# Reshaping a nanobody against archaeal Alba

The surface this nanobody covers is made of two helices and their neighbouring loops. It mixes greasy and aromatic side chains with small polar ones and has positive charges along one edge. It belongs to Alba, a DNA/RNA-binding protein from Archaea.

Target sequence: MDSQLDTIRVGKKEVWAYVTACITSFNSGCKELTIRARGSAISKAVDVVNSLERSFLRKVEVKEIKISSDELDDGNKKVWKSAIEIKIAVS

Starting nanobody (VHH): QVQLVESGGGLVQAGGSLRLSCAVSGRISDSYAVGWFRQAPGKEREFVAGIIWSAGVGYVADSAKGRFTISRDNAKNSVYLQMDSLKPEDTALYYCAAVDMGRGRGLGYPEDVDYWGQGTQVTVSS

The predicted pose of the binder on its target:
């Protein structure tokens, strides 16, 4: 099974769009998903996880949370972005 | 202003099938979920199934999983609940419901629901 298919990258869309993507993946047979976000999208990633249980009506278990600091090249300057991975499963 | 009108309820023998319809009149935004609750005598109203309006992605409560299917028909602006292998325990008043998920609300919480239908009775005899 390709682990890239189990990753949701949170960006500029609204929370409910990512919730929809999670439900779609679980409906397709995925048992675990990784929610990934950087910088200001980190708060939104947490919102996605919290909203998923309210919308999907199944218990969502947080299996693992990883944090990191990514160095990115933004044109001619380097920036550091906080990052999070939240691994979730449905029971 | 949104109105939800249910139809398709009735009396059916155990093991039979029914298809409920919810006609959605008015305009709902892409962030809405539409679905079904039911309330049996002496019991609380419980979630049955829902569908995310814009994506057509459905989900079904564990009690109905494998027996009920939810779908959407965009041309008819309607949501359907296909109910197969019906049991006497499925006897209830079935309500269509719509909720705006845009603020983290969901169909799992009746207090989140923005619009309710009037209900349609499903009775499953032994």
């Amino acid at each position: 099974m390709d682990s890239q298919l189990d990753t949701i990258r949170v960006g500029k869309k609204e929370v409910w769009a990512y919730v929809t993507a999670c439900i779609t993946s679980f409906n397709s047979g995925c048992k675990e998903l990784t929610i990934r976000a950087r910088g200001s999208a980190i708060s939104k990633a947490v919102d996605v996880v919290n909203s998923l249980e309210r919308s999907f009506l199944r218990k969502v278990e947080v299996k693992e949370i990883k944090i990191s600091s990514d160095e990115l090249d933004d044109g001619n300057k380097k920036v550091w972005k906080s990052a999070i991975e939240i691994k979730i499963a449905v029971s | 202003q949104v109105q939800l009108v249910e139809s398709g309820g009735g009396l059916v023998q155990a093991g039979g099938s029914l298809r409920l319809s919810c006609a959605v009149s008015g305009r709902i935004s892409d962030s809405y979920a539409v679905g079904w609750f039911r309330q049996a005598p002496g019991k609380e109203r419980e979630f049955v199934a829902g569908i995310i309006w814009s994506a057509g992605v459905g989900y079904v409560a564990d009690s109905a999983k494998g027996r009920f299917t939810i779908s959407r028909d965009n041309a008819k602006n309607s949501v359907y609940l296909q109910m197969d292998s019906l049991k006497p325990e499925d006897t209830a008043l079935y309500y269509c419901a719509a909720v705006d998920m845009g603020r983290g609300r969901g169909l799992g919480y009746p207090e989140d629901v923005d619009y309710w239908g009037q209900g349609t009775q499903v009775t499953v005899s032994s």

Residues are numbered sequentially along each chain, not by an antibody scheme. Nothing here is measured in a lab: every structure is computed, and every effect is judged from a model's assessment of the interface.

At the start, the target's Trp16 lies against binder Asp30 and Ser31 in the CDR1 loop and Met101 in CDR3. The binder's CDR2 covers target Thr20, Ile23, Asn27, Ser55 and Phe56, while Tyr109 and Asp112 in CDR3 meet target Arg54.

Each variant is built on and compared with the incumbent, the best design so far. Its substitutions are carried forward only if it takes over that role.

## 1. CDR1 and the start of CDR3

Ser31Leu + Met101Ala is predicted to be severely damaging. Both original residues lean on the target's Trp16, and the variant has no reliable docking arrangement. Alanine may leave a gap beside the indole ring, or leucine may crowd it, but the pair cannot be separated.

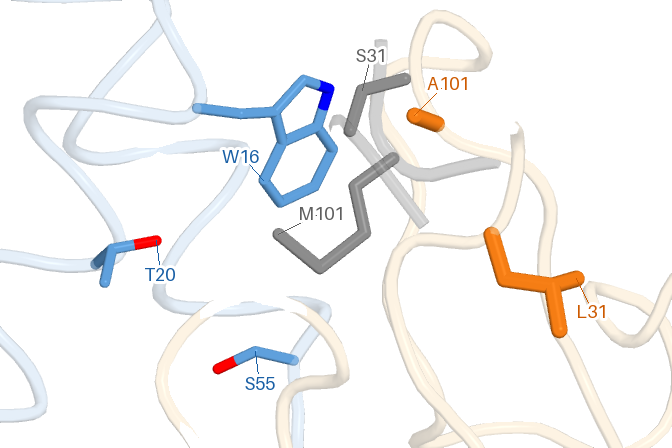
Met101Ala and Ser31Leu near target Trp16, Thr20 and Ser55, with old side chains gray, new ones orange and target residues blue. In every panel, a dashed line is a polar contact in that particular model; the text counts only contacts that most of the models share.

## 2. Position 108 in CDR3

With Gly108Leu, the modelled interface improves, and the variant becomes the incumbent. Glycine only grazes target Arg54 and Leu57, whereas leucine rests against target Ser55, Phe56 and Arg58. Next door, binder Leu107 gains a backbone-to-backbone hydrogen bond with target Ser55.

Binder Tyr59 loses its hydrogen bond to that serine, among other losses. The likely compensation is a hydrophobic side chain covering the end of the helix, which glycine leaves bare.

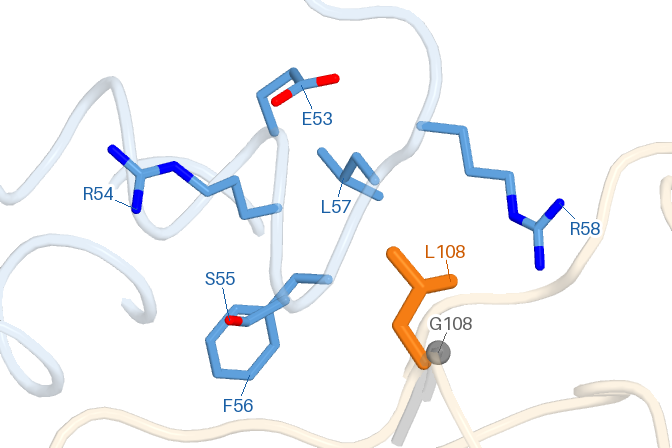
Gly108Leu beside target residues Glu53 through Arg58.

## 3. Position 104 in CDR3

Gly104Asn makes the modelled interface deteriorate sharply. Glycine scarcely reaches the target, while asparagine hydrogen-bonds to target Asn50 and, through its backbone, to Ser51 and Arg54. However, the binder shifts: its Gly58 loses a hydrogen bond to target Asn27, and its Tyr59 leaves target Ile23. In this setting, the new bonds seem to come at the expense of the CDR2 fit.

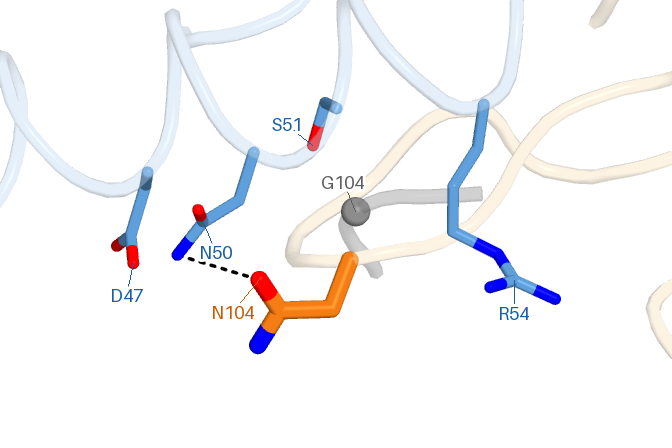
Gly104Asn near target Asp47, Asn50, Ser51 and Arg54, with the old binder laid onto the new pose.

## 4. Tyrosines in CDR2 and CDR3

Tyr59Gln + Tyr109Lys is predicted to be advantageous and gives a new incumbent. Gln59 gives up the tyrosine's contact with target Ile23 but stays against Phe56 and Leu57, and it hydrogen-bonds to the target backbone at Ser55 and Leu57. An amide suits the exposed backbone groups where a helix ends.

Lys109 lies along target Arg54, whereas the tyrosine lay on Arg58. The binder also repositions, bringing its Ile52 and Ser54 onto target Trp16. Neither substitution can be credited alone.

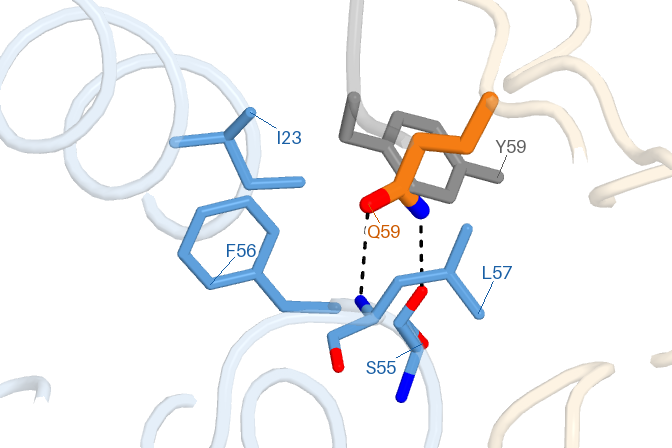
Tyr59Gln with target Ile23, Ser55, Phe56 and Leu57.

## 5. Position 59 in CDR2

Gln59Trp is predicted to be damaging. Glutamine's hydrogen bonds and its contacts with target Phe56 and Leu57 give way to a faint touch on Ser55. Binder Ala55 also leaves target Thr20. Since tyrosine can nestle here, the trouble is probably the indole's size or shape more than its aromatic character.

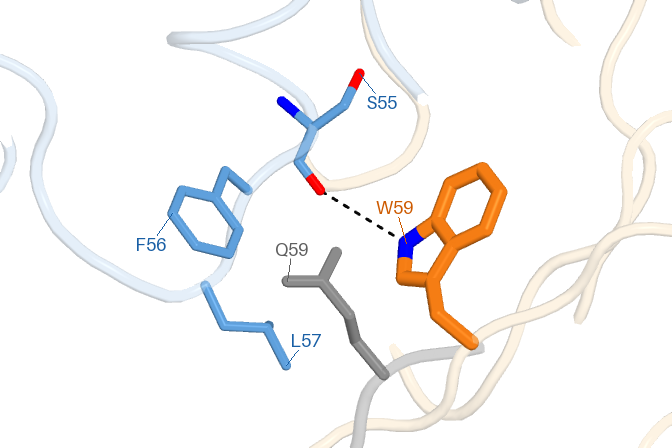
Gln59Trp alongside target Ser55, Phe56 and Leu57.

## 6. CDR2 with position 108

Under Ile52Leu + Ser54Met + Gln59Thr + Leu108His, the modelled interface deteriorates greatly. Leu52 moves from target Trp16 to Thr20, while Met54 stays on Trp16. The shorter Thr59 keeps target Phe56 but loses glutamine's hydrogen bonds.

His108 retains leucine's contacts and adds hydrogen bonds to the target backbone. Elsewhere, binder Met101 leaves target Trp16, and binder Glu111 loses a salt bridge to target Arg54. These losses may outweigh the additions.

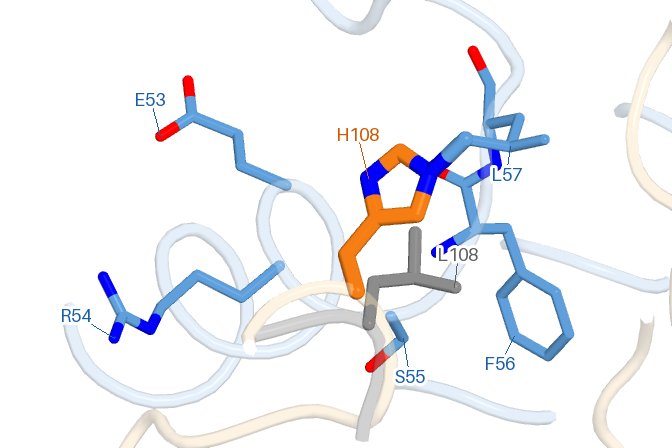
Leu108His against target residues Glu53 through Leu57.

## 7. Paired changes in CDR2 and CDR3

Ile52Asp + Ser54Ala + Gly104Tyr + Arg105Lys is predicted to be highly damaging, and no dependable complex emerges. In the incumbent, binder positions 52 and 54 touch target Trp16, while the backbone at 104 and 105 bonds to target Ser51. Putting a charge in place of a hydrophobic contact is one plausible cost, and a bulky ring in place of glycine is another.

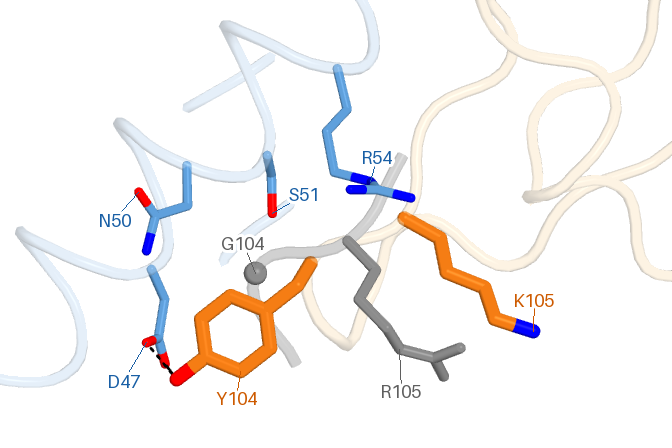
Gly104Tyr and Arg105Lys near target Asp47, Asn50, Ser51 and Arg54.

## 8. Position 55 with CDR3

Ala55Val + Gly104Phe + Arg105Lys + Leu108Tyr brings a steep deterioration in the modelled interface. Val55 keeps target Thr20 but loses Trp16. Phe104 settles on target Asp47 and Asn50, polar partners for a greasy ring, and the backbone bonds from binder 104 and 105 move from target Ser51 to Arg54 and Ser55.

Tyr108 preserves leucine's packing but trades its backbone bond with target Arg54 for a bond to the Glu53 backbone. The rearranged loop may simply fit less well.

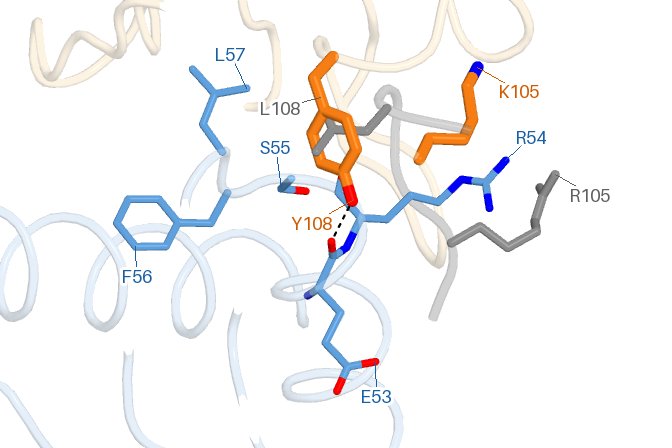
Leu108Tyr and Arg105Lys beside target residues Glu53 through Leu57.

## 9. Position 54 with CDR3

Ser54Lys + Gly104Ser + Gly106Asn + Lys109Arg is predicted to be very damaging. The model cannot place this binder with confidence. Previously, binder Ser54 touched target Trp16, Gly104 bonded to target Ser51, and Lys109 lay on target Arg54. Replacing two glycines might restrict the turn that CDR3 makes over the helix.

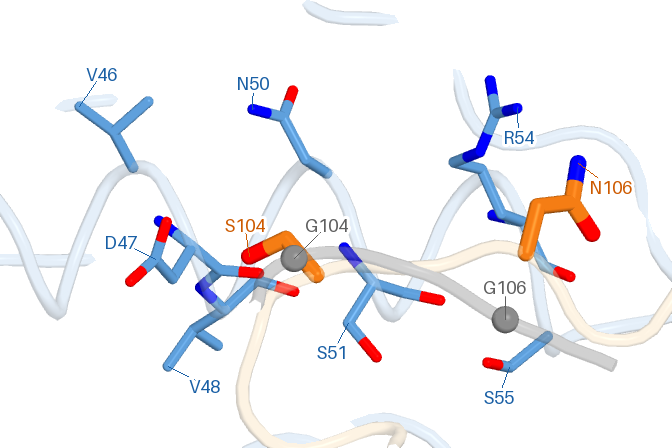
Gly104Ser and Gly106Asn, laid onto the incumbent's pose near target Asp47, Asn50, Ser51, Arg54 and Ser55.

## 10. Position 112 in CDR3

Asp112Leu is predicted to be tolerated, with no clear change, so the incumbent stays. Leucine lies against target Arg54 where aspartate formed a salt bridge. Binder Glu111 loses its bridge to that arginine too, while binder Gly104 gains a backbone bond to it. These charge pairs appear replaceable, perhaps because arginine's long stalk also accepts hydrophobic contact.

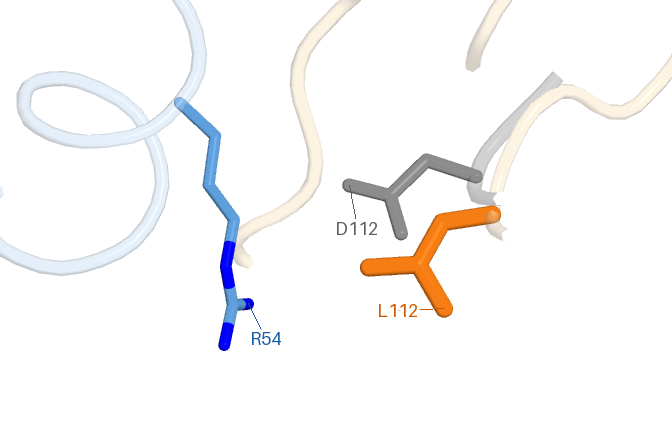
Asp112Leu next to target Arg54.

## 11. Position 102 in CDR3

The modelled interface deteriorates drastically with Gly102Leu. Glycine brushes target Val15 and Asp47, and leucine only brushes Glu14. The contacts do not explain so large an effect, though the loop may need a backbone shape that glycine adopts easily.

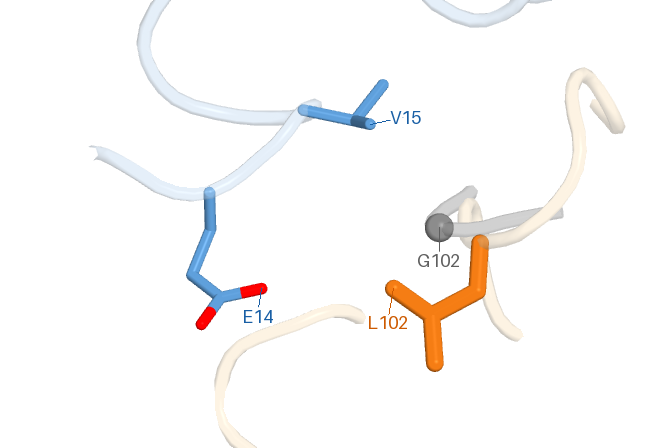
Gly102Leu near target Glu14 and Val15.

## 12. Positions 55 and 106

Ala55Pro + Gly106Lys is predicted to be severely damaging, leaving no credible bound arrangement. Binder Ala55 had touched target Trp16 and Thr20, and Gly106 had skimmed target Ser51, Arg54 and Ser55. Proline could distort CDR2, or lysine could bring unwelcome bulk and positive charge toward that arginine.

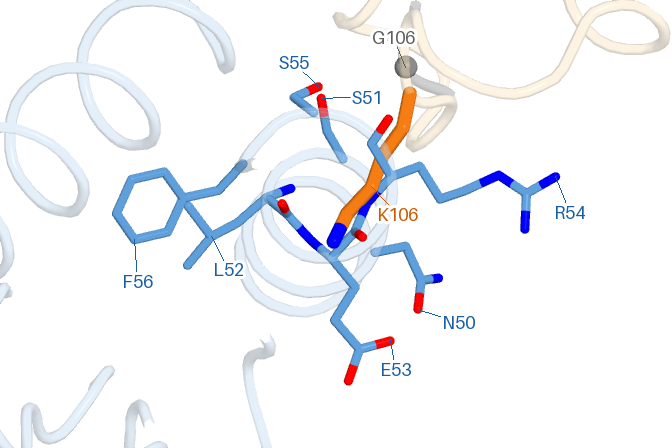
Gly106Lys, laid onto the incumbent's pose beside target residues Asn50 through Phe56.

## 13. CDR1 and the middle of CDR3

With Ser31Gln + Arg103Lys + Arg105Tyr + Gly106Ser, the modelled interface deteriorates badly, and the binder's placement becomes uncertain. Of the original residues, only Arg105 makes a firm contact, through its backbone to target Ser51. Lost contacts therefore explain little, and a change in loop shape is a possible cause.

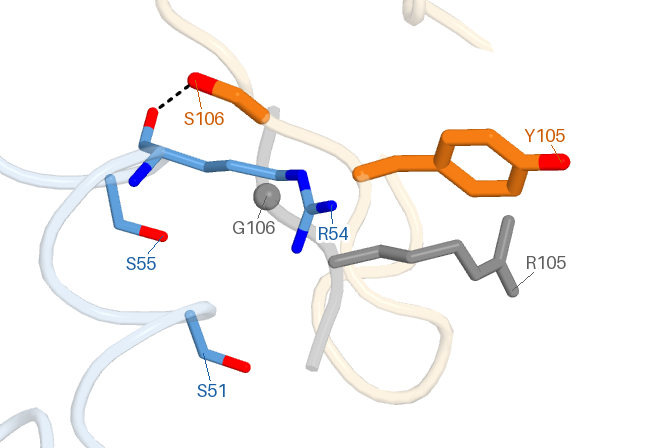
Gly106Ser and Arg105Tyr near target Ser51, Arg54 and Ser55.

## 14. CDR2 with position 104

Ser54Tyr + Ala55Lys + Gln59Tyr + Gly104Asn is predicted to be advantageous, and this variant takes over as incumbent. Where serine touched only target Trp16, Tyr54 spreads across Trp16, Ala17 and Thr20, a broad patch suited to a ring. Lys55 gives up alanine's contacts and finds no lasting partner. The restored Tyr59 exchanges glutamine's hydrogen bonds for packing on target Ile23 and Phe56.

Asn104 touches target Val15 and keeps a backbone bond to Ser51. The binder shifts, bringing CDR1 back onto target Trp16. Gly104Asn alone was predicted to be very damaging in variant 3, so either its effect depends on its neighbours or the other substitutions outweigh it.

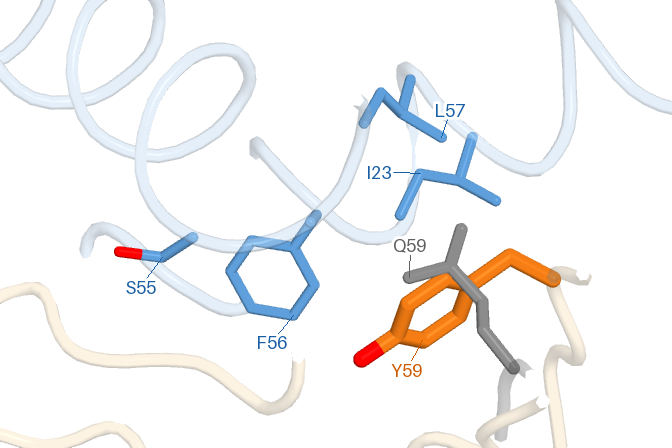
Gln59Tyr with target Ile23, Ser55, Phe56 and Leu57.

## 15. All three loops

Asp30Leu + Gly58Ala + Asn104Ser + Leu108His causes the modelled interface to deteriorate heavily. Leu30 slips almost clear of target Trp16, and Ser104 loses asparagine's hold on target Val15 and Ser51. Ala58 keeps the backbone bond to target Asn27.

His108 bonds to the backbone of target Arg54 and touches Leu57, but leaves Phe56 and Arg58. Binder Asp62 also loses a salt bridge to target Lys59. The damage may be the sum of these scattered losses.

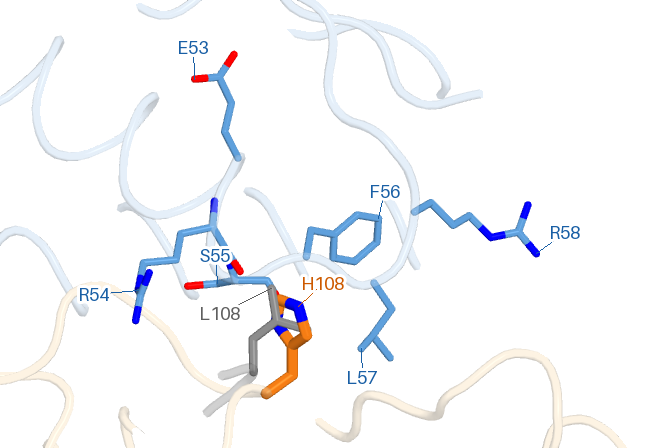
Leu108His beside target residues Glu53 through Arg58.

## 16. Positions 101 and 105 in CDR3

Met101Leu + Arg105Trp is predicted to be strongly damaging. Methionine spans target Trp16 and Phe56, but the shorter, branched leucine reaches only Trp16. Trp105 covers target Val15, Asp47 and Ser51 and makes a backbone bond to Ser55, where arginine made only glancing contact. Losing the link between the two aromatics, or covering a charged aspartate, could offset that extra surface.

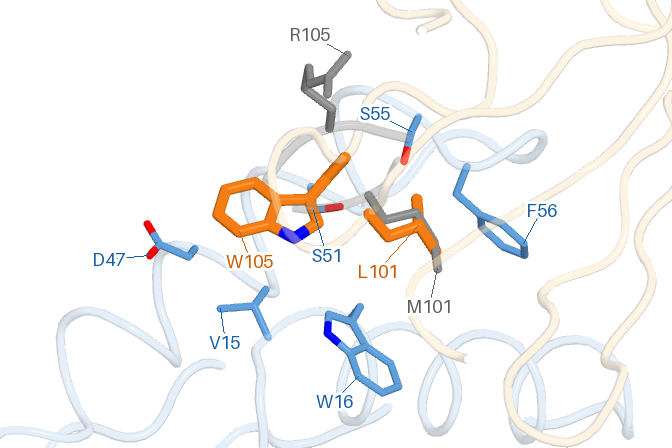
Arg105Trp and Met101Leu among target Val15, Trp16, Asp47, Ser51, Ser55 and Phe56.

## 17. Position 58 with CDR3

For Gly58Met + Met101Pro + Arg105Lys + Leu107Glu, the modelled interface deteriorates so far that no trustworthy complex remains. In the incumbent, binder Gly58 and Leu107 make backbone bonds to target Asn27 and Ser55, and Met101 spans target Trp16 and Phe56. Proline lacks methionine's reach and stiffens the loop, though any of these changes could contribute.

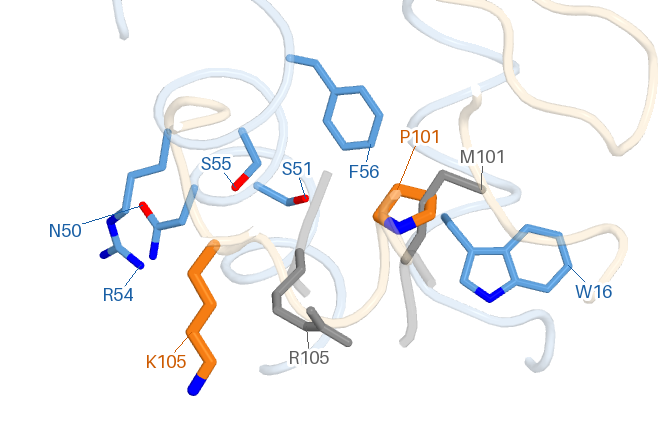
Met101Pro and Arg105Lys, laid onto the incumbent's pose near target Trp16, Ser51, Arg54, Ser55 and Phe56.

## 18. Positions 104 and 108 in CDR3

Asn104Phe + Leu108His is predicted to be highly damaging. Phe104 leaves target Val15 for the polar Asp47, Asn50 and Ser51, and its backbone bonds to Arg54 and Ser55 instead of Ser51. His108 keeps target Ser55 and Arg58 but loses Phe56, and binder Asp62 again parts from target Lys59. A greasy ring on polar ground and a polar ring replacing leucine are both plausible mismatches.

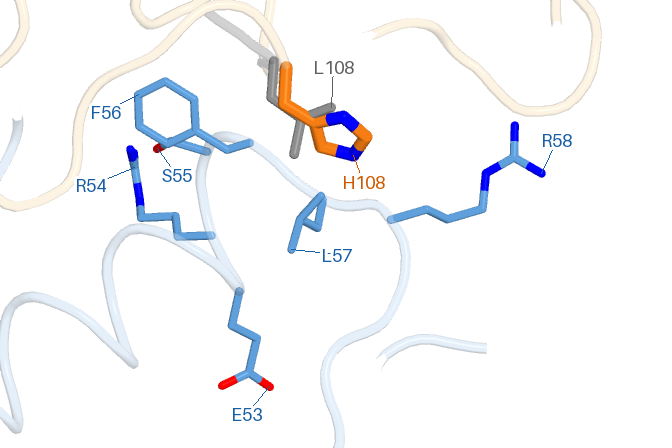
Leu108His against target residues Glu53 through Arg58.

## 19. CDR2 with position 104

Tyr54Leu + Gly58Ala + Tyr59Ile + Asn104Ser makes the modelled interface deteriorate severely, and the binder finds no convincing position. The variant removes the rings that cover target Trp16, Ala17, Thr20, Ile23 and Phe56, along with the asparagine against Val15. Smaller aliphatic side chains may not cover the same ground, although no substitution is tested alone.

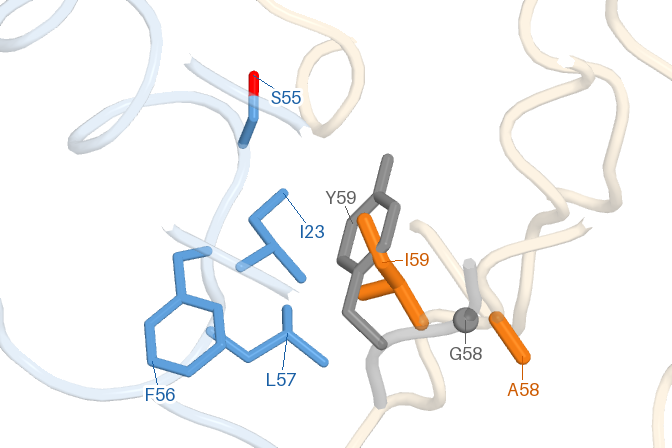
Tyr59Ile and Gly58Ala near target Ile23, Ser55, Phe56 and Leu57.

## The final design

Variant 14 is the best design overall, with a confidently modelled interface that is predicted to be far better than the starting one. It carries Ser54Tyr + Ala55Lys + Gly104Asn + Gly108Leu + Tyr109Lys, and position 59 is back to its original tyrosine.

Final sequence: QVQLVESGGGLVQAGGSLRLSCAVSGRISDSYAVGWFRQAPGKEREFVAGIIWYKGVGYVADSAKGRFTISRDNAKNSVYLQMDSLKPEDTALYYCAAVDMGRNRGLLKPEDVDYWGQGTQVTVSS

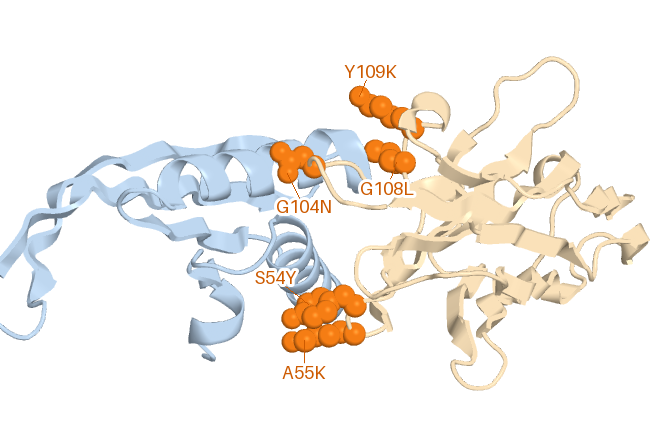
The final complex, with the target pale blue, the binder pale orange and side chains that differ from the start shown as orange spheres.

## What Alba wants from a binder

The predictions favor covering the hydrophobic patch formed by the target's Trp16, Thr20, Ile23 and Phe56. The clearest evidence is for leucine at binder position 108, against target Phe56, since it is the only substitution that improves the modelled interface alone. The best model also uses a long, flexible methionine at binder 101 to span target Trp16 and Phe56, and a tyrosine at binder 54 against Trp16, though neither is assessed in isolation. Binder position 59 accommodates tyrosine or glutamine, depending on its surroundings.

Around that patch, the favored design keeps backbone hydrogen bonds from binder Gly58, Asn104 and Leu107 to target Asn27, Ser51 and Ser55, respectively. It also pairs binder Asp62 with target Lys59, whereas salt bridges to target Arg54 appear optional.

The predictions argue against tryptophan at binder 59 and leucine in place of binder Gly102. More tentatively, because these changes only come in combinations, they disfavor replacing Gly106, putting aromatic rings at 104 or 105, and using histidine or tyrosine at 108. Extra contacts on the target's polar Asp47, Asn50 and Ser51 are no guarantee of a better model, so the safer course is to preserve the shape of CDR3 and keep the hydrophobic patch covered.